# Fitting a minibinder to a Curtobacterium ADP-ribosyltransferase

A phenylalanine in a surface loop marked the binding site on this NAD(+)--protein-arginine ADP-ribosyltransferase from an unclassified Curtobacterium. Nearby lay a helix bearing both leucines and basic side chains. The starting binder was a 64-residue protein with three helices.

Target sequence: MVDTSERVQVLLHALSKLPATAGIVFHGGALPGHFRLVGEFSLRGLTATSSDPDVASEGDTVDGLVAFRSRTGRSIAPFSAHPDEREVVFLPGSRFRLVGDVQVERRGVLVTVLDEVIDGAATDDPDALLQACADAIADHEPTHRAPTTPGKFTAELF

Starting binder: LLSLDAKYEGKTYEEIAKELDEFLDEVEKEENGKPTAAEYYKKIKKQPKFKVISDIVDAYRKLQ

Backbone model:
Amino acid sequence: MVDTSERVQVLLHALSKLPATAGIVFHGGALPGHFRLVGEFSLRGLTATSSDPDVASEGDTVDGLVAFRSRTGRSIAPFSAHPDEREVVFLPGSRFRLVGDVQVERRGVLVTVLDEVIDGAATDDPDALLQACADAIADHEPTHRAPTTPGKFTAELF
Amino acid sequence: LLSLDAKYEGKTYEEIAKELDEFLDEVEKEENGKPTAAEYYKKIKKQPKFKVISDIVDAYRKLQ
């Protein structure tokens, strides 16, 4: 991996000024095994998510979803030619704790649920969070959209 | 990398990111501190050059 930290710092500084977006957002695919093993980790890169699970799964081109309960994600839909993708980005250093997995039978998808850790704390009600993520997906009306940037919402987390 | 050197309307992605950073500082000055999310996004919609920021973020993600 090329070290581009100097070139990226202006963008990261700008994004850090945006208001935080709370709520549940999704990334397509599975949690990498090394993150699952440690159970609490920081993202090392920029991570794209969407509040729309059809966008996040890139039209069901991948199996599974990772759900993030966001406390510091930044909505960048207003900065997109495709604001209907409802993109939320997490900055490098955003920290998450594995809460568990939930199978959403209505959609036929396994969802891995992460909660954002702020000052060492995450949810004190993990079952409620698992249920909220399941409900968000089960109640979602399919949008049948294909993403305009393949791989953006499904790239392996790191 | 060539994606970071790409241009939009005569400016590199790095230049546009710097302009966004400076613009957000000006928004905070005008609001005297703590603008709401709605106030941020209202001002941003007046700046069509920033609609490329999502592409810039994706370009930076791919370098990592």

All structures and binding outcomes here were estimated computationally, and none was measured. Each candidate was made from the current lead, initially the starting binder, and compared with it. Replacements always refer to binder residues.

## E14→D, A17→V and L20→F

The predicted affinity of this candidate fell sharply. In the lead, these first-helix positions supplied a salt bridge to target R7 (E14) and nonpolar contacts with target L11 (A17), A14 and F79 (L20). The candidate could not be placed reliably, so no new contacts were available to explain the loss.

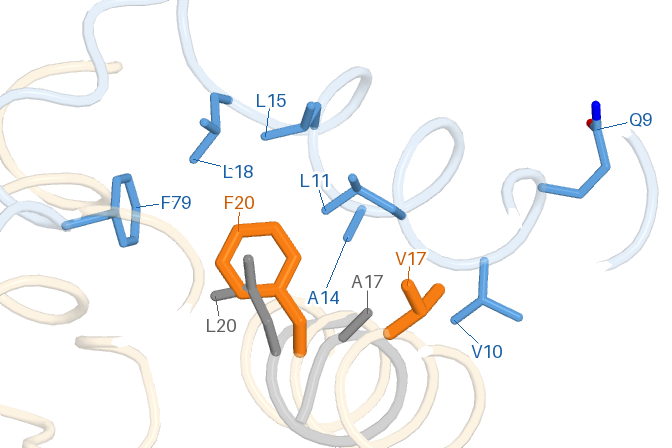
L20→F and A17→V overlaid on the lead's pose near target L11, A14 and F79, with old side chains gray, new ones orange and target residues blue. The close-ups each come from a single predicted structure, whose polar contacts are dashed; the text follows the consensus of the predictions, so the two can differ.

## L20→M, D21→E and S54→Q

By the model's reckoning, this candidate was a weaker binder than the current lead. M20 added a contact with target L18, but E21 lacked the aspartate's salt bridge to target K17. Q54 gave up serine's hydrogen bonds to target E87, K152 and the F79 backbone, and binder K51 and I53 lost their backbone bonds too. The longer side chain may have pried the third helix from the target loop.

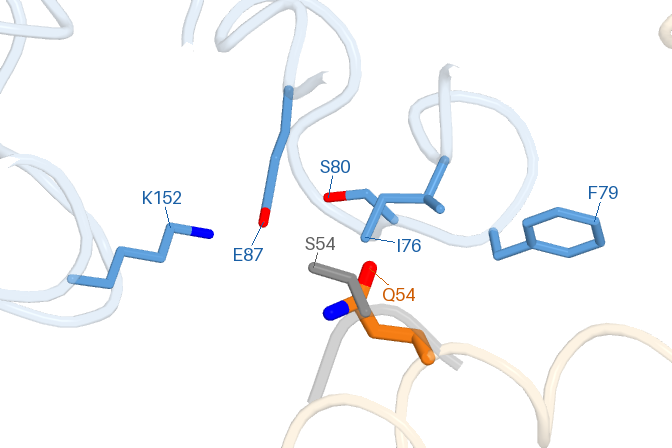
S54→Q among target F79, S80, E87 and K152.

## S54→L, R61→Q and Q64→L

Together these replacements were a large predicted loss for binding, with no dependable pose. Leucine could reproduce neither the side-chain hydrogen bonds of S54 nor glutamine's polarity at position 64, which had bonded to the backbone of target L46. R61 had also rested against that leucine.

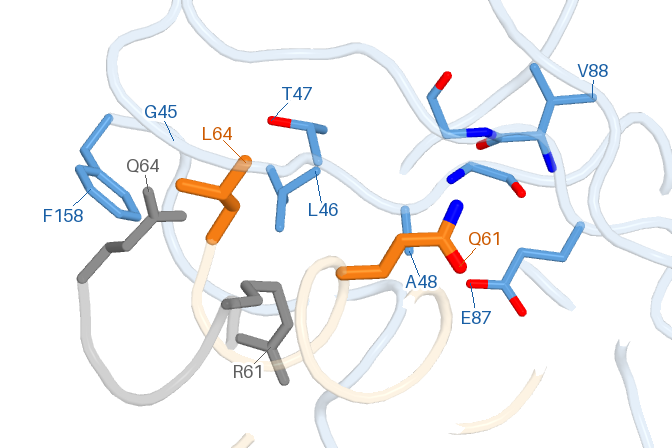
Q64→L and R61→Q overlaid on the lead's pose near target G45, L46 and F158.

## D21→F, Y41→A and R61→H

Computed affinity dropped steeply for this candidate. F21 lay against target H13, A14 and K17 without the aspartate's polar bonds. A41 still touched target P78 but lost tyrosine's contact with F79 and its hydrogen bond to the S75 backbone. A new bond from H61 to the target L46 backbone apparently did not compensate.

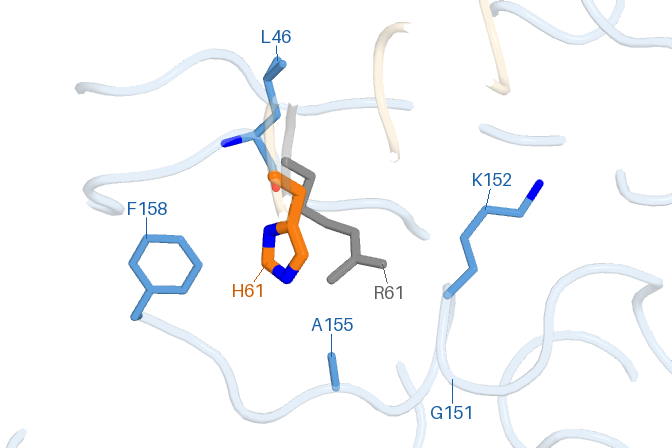
R61→H near target L46, K152 and F158.

## L24→D, K51→F and V52→W

The model rated this candidate a far weaker binder and found no convincing placement. L24 had covered target K17 and L18, and a charged aspartate would be a poor partner for the leucine. The aromatic replacements came where binder K51 bonded through its backbone to target A81 and V52 only grazed target F79.

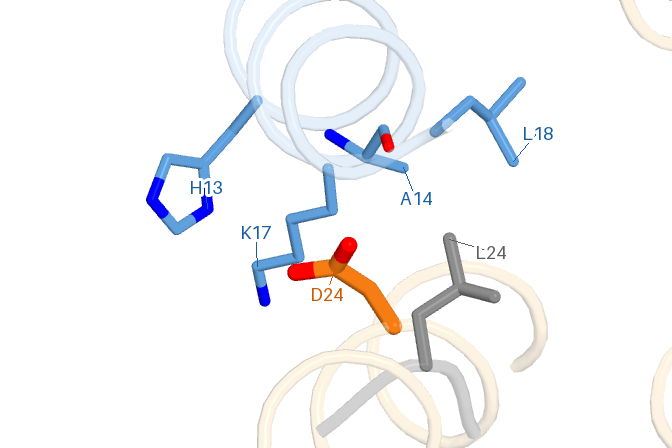
L24→D overlaid on the lead's pose near target A14, K17 and L18.

## L24→K, S54→M and Y60→T

This set was a heavy loss for predicted binding and left the pose uncertain. K24 put a positive charge at a position facing target K17, while M54 removed the hydroxyl that had linked target E87 and K152. T60 replaced a ring that had spanned target R7, V8 and L11. The individual effects could not be separated.

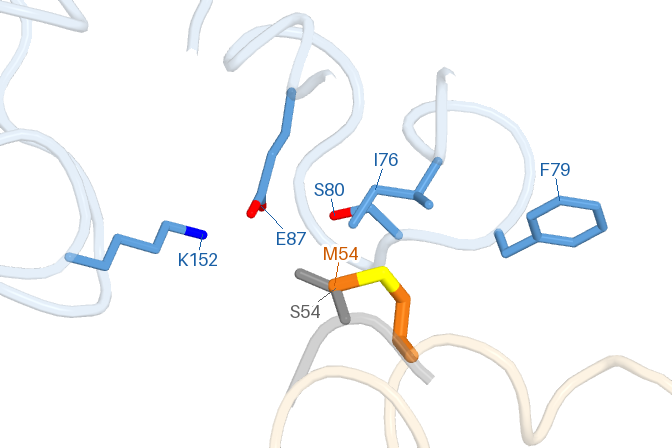
S54→M near target F79, E87 and K152.

## E14→Q, D25→W and S54→M

Expected affinity decreased greatly, and again no trustworthy complex emerged. Binder E14 and D25 had formed salt bridges with target R7 and K17, respectively. Neutralizing both plausibly weakened attraction to the basic helix, although the serine at 54 was lost as well.

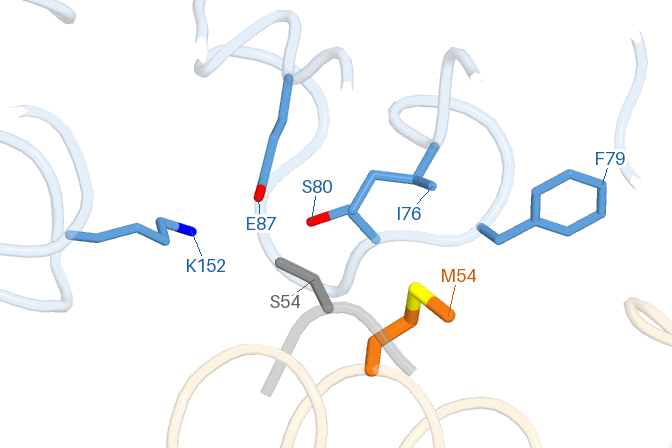
S54→M beside target S80, E87 and K152.

## D21→P, D25→W and F50→N

In the prediction, this candidate bound much more weakly than the current lead and had no settled pose. Both aspartates that paired with target K17 were gone, and proline, lacking a backbone NH, could have distorted the first helix. Binder F50 had only brushed target F79.

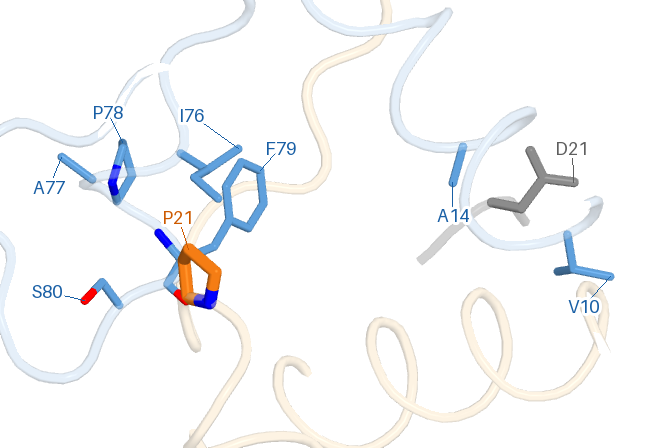
D21→P overlaid on the lead's pose, with target V10, A14 and F79.

## Y41→L, R61→Y and Q64→N

These replacements were a major modelled loss for binding. L41 kept target P78 but lost F79 and the S75 backbone bond. Y61 added target A155 to its L46 contact, whereas the shorter N64 retained only target F158. Binder D58 gained a hydrogen bond to target T149 but sat near E87, a potentially repulsive pairing of acids.

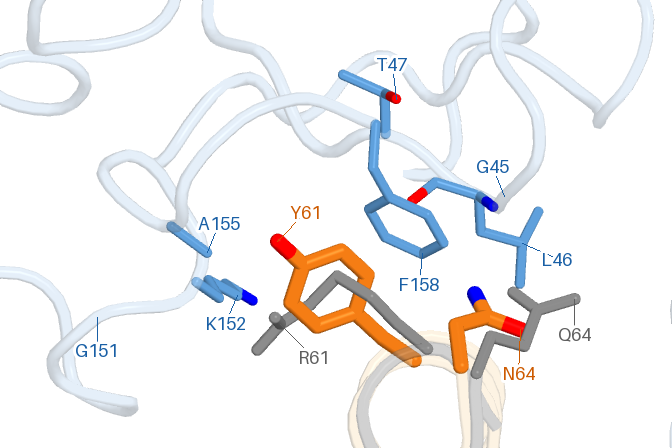
R61→Y and Q64→N near target L46, A155 and F158.

## D25→Y, E28→K and S54→L

Predicted affinity declined severely, with no reliable pose to inspect. Y25 removed a salt bridge to target K17, and K28 reversed a charge at the fringe of that same lysine. Leucine at 54 again offered nothing polar to target E87 and K152.

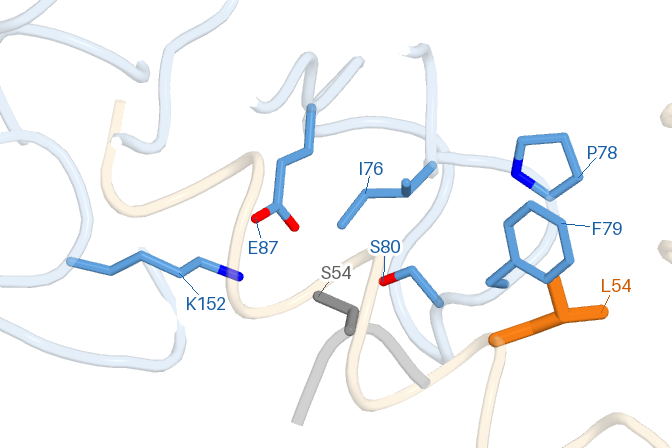
S54→L overlaid on the lead's pose near target F79, E87 and K152.

## A37→W, I44→L and Q64→W

The model judged this candidate a much poorer binder and could not position it with confidence. Binder A37 had touched target P19, I44 had touched F79, and Q64 had fitted against G45, L46 and F158. The tryptophans may have been too bulky for these places.

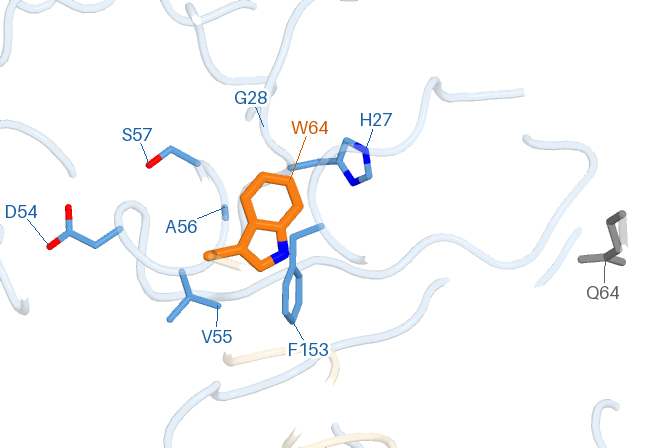
Q64→W overlaid on the lead's pose, with target H27, D54 and F153.

## E14→D, L20→F and A37→N

This combination was a predicted gain for binding and became the current lead. D14 kept the salt bridge to target R7, F20 lay against target A14 and F79, and N37 still met target P19. Binder L24 gained target A14, while I56 lost L11.

An aromatic ring may have filled the space beside target F79 better than leucine, but the partners changed too little to establish a cause. E14→D and L20→F had also appeared in the first candidate, so their company evidently mattered.

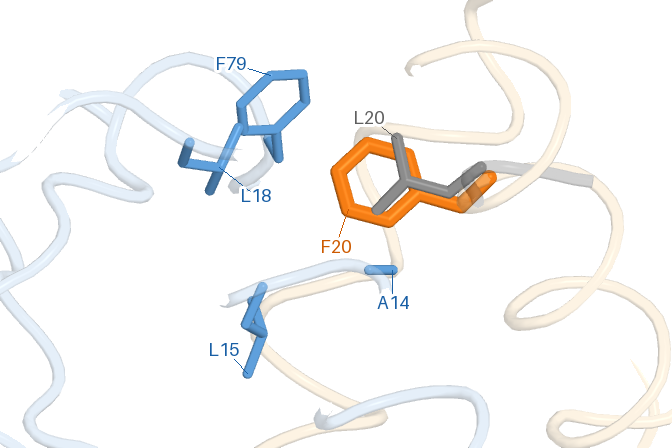
L20→F among target A14, L15, L18 and F79.

## Y13→F, A17→V and D58→E

Computed affinity was roughly maintained, and the lead stayed unchanged. F13, like the tyrosine, made no persistent contact. V17 reached target V10 as well as L11, and E58 reached target T149 as well as K152, while binder Y60 lost its hydrogen bond to the target R7 backbone. The added contacts brought no clear benefit.

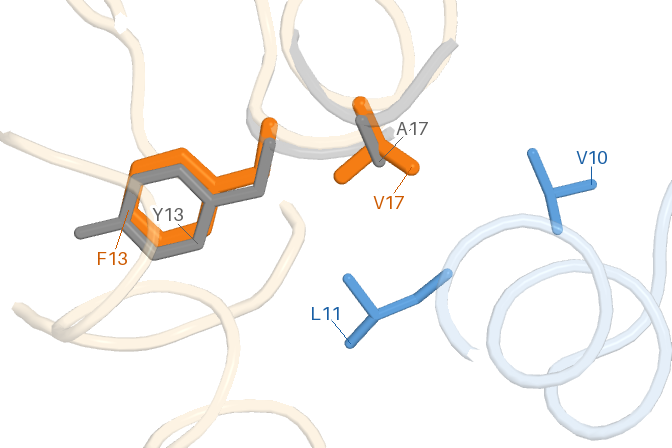
A17→V and Y13→F near target V10 and L11.

## E28→Q, I53→H and Y60→W

By the model's estimate, this candidate was far weaker than the current lead, with an unresolved pose. H53 put a polar ring where isoleucine had met target F79, and W60 added bulk beside target R7, V8 and L11. Either could have disturbed the fit, whereas E28 had been only marginally involved with target K17.

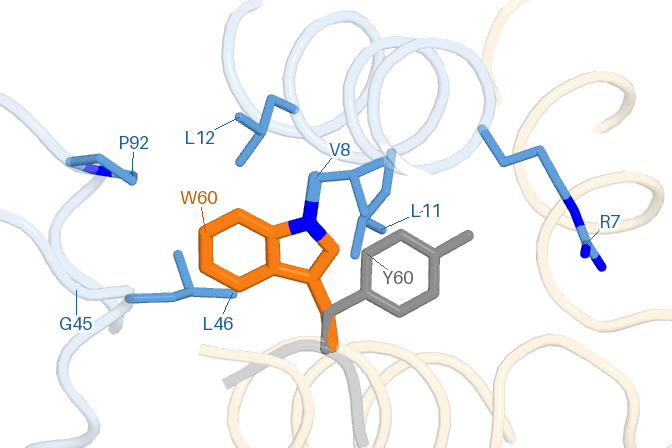
Y60→W near target R7, V8 and L11.

## Y13→F, A17→V and Y60→A

These replacements were a gain for modelled binding, and all were carried into a new lead. A60 touched only target V8, while F13 now lay against target R7 and L11, both former partners of Y60. V17 covered target V10 and L11. Binder I56 regained target L11 and K34 gained L18, although D21 lost its hydrogen bonds to target H13 and K17.

Y13→F and A17→V had given no clear advantage alongside D58→E. The comparison suggested that shrinking position 60 made room for F13, though the two candidates also differed at 58.

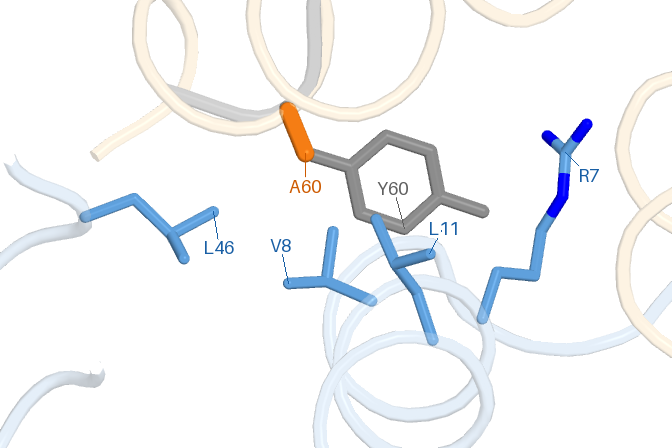
Y60→A near target R7, V8, L11 and L46.

## D21→N, S54→Y and D58→Q

Predicted affinity decreased for this candidate. N21 hydrogen-bonded to target K17 and the V10 backbone but could not form a salt bridge. Y54 preserved the bonds to target E87 and K152 yet lost the backbone bond to F79, suggesting that a hydroxyl needed a compact side chain here. Q58 made only glancing contacts, and binder K34 let go of target K17, L18 and P19.

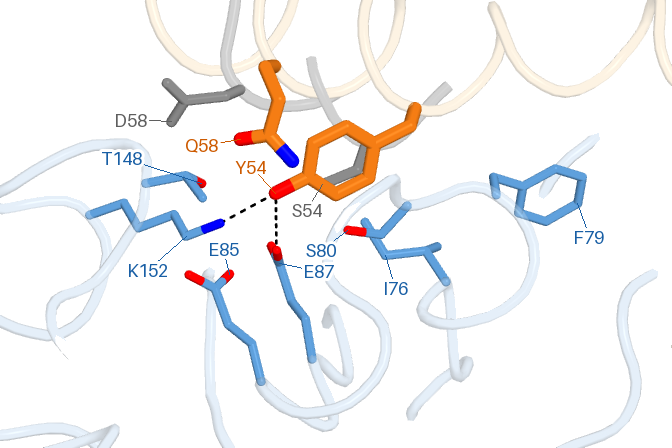
S54→Y and D58→Q near target F79, E87 and K152.

## D21→E, L24→M and K34→L

The model made this candidate a weaker binder than the current lead. E21 kept its charge but lost the salt bridge to target K17, which paired with binder E28 instead. M24 lost target A14. L34 made no lasting contact, whereas lysine had lain along target K17, L18 and P19 and bonded to the K17 backbone.

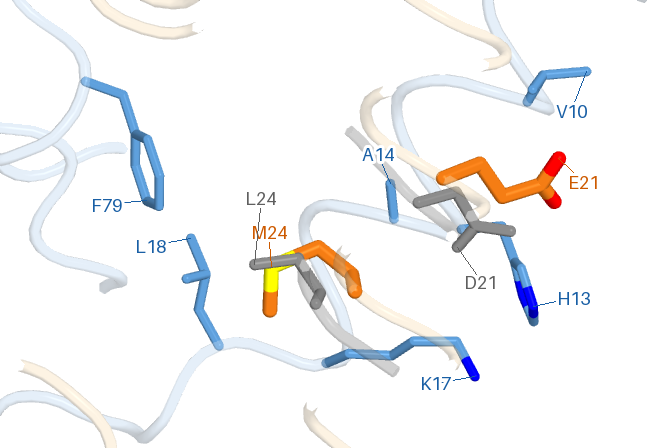
L24→M and D21→E near target H13, A14, K17 and L18.

## F23→P, Y40→L and I44→V

This set was a large computed loss for binding and yielded no credible pose. All three original residues had touched target F79, and Y40 had also covered target L18, P19 and P78. Smaller side chains probably left that surface poorly enclosed, and proline may have disrupted the first helix.

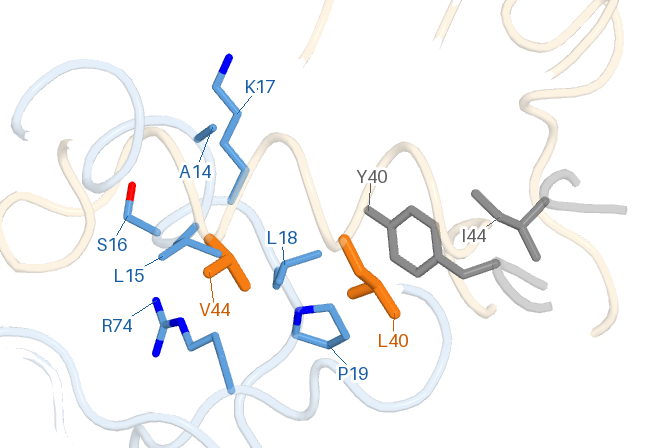
Y40→L and I44→V overlaid on the lead's pose, with target K17, L18 and P19.

## L1→I, K51→R and I53→F

Expected affinity fell for this candidate. F53 kept its contact and backbone bond with target F79 and added L11 and L15. However, I1 lost target T4, R51 lost S80, and binder K34 lost L18 and P19. With such mixed changes, the contacts did not single out a cause.

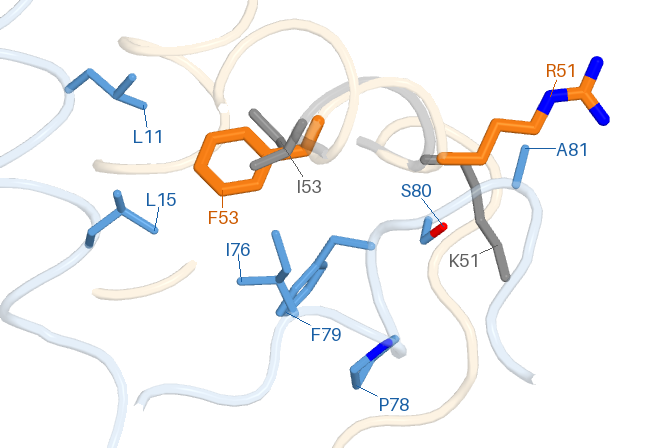
I53→F and K51→R near target L11, L15, F79 and A81.

## The final design and the target's preferences

The best design carried Y13→F, E14→D, A17→V, L20→F, A37→N and Y60→A. It was predicted to bind better than the starting binder, with a confidently modelled interface.

Final binder: LLSLDAKYEGKTFDEIVKEFDEFLDEVEKEENGKPTNAEYYKKIKKQPKFKVISDIVDAARKLQ

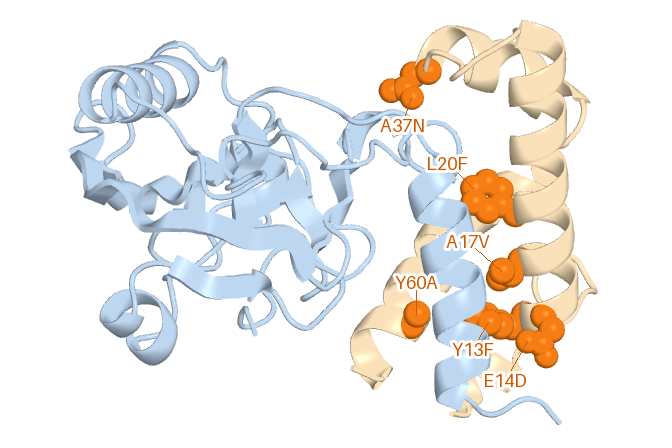
The final complex, with the target pale blue, the binder pale orange and side chains that differ from the start as orange spheres.

The predictions favored hydrophobic side chains around target F79, supplied by binder F20, F23, Y40, I44 and I53. They also favored nonpolar cover for target L11 from F13, V17, I56 and V57, with a small residue at 60 accompanying F13. Binder L24 and K34 covered target L18, and Y41 lay against target P78.

The favored polar arrangement set acids at binder positions 5 and 14 against target R7, and aspartates at 21 and 25 against target K17. Serine at 54 linked target E87 and K152, backbone bonds from 51, 53 and 54 held the F79 loop, and Q64 bonded to the target L46 backbone.

Every candidate that replaced D21, L24, D25, Y41, S54 or Q64 was predicted to bind less well, although each carried other changes too. The predictions therefore favored keeping these residues, and avoiding extra bulk at 54, loss of negative charge near target K17 and prolines within the first helix.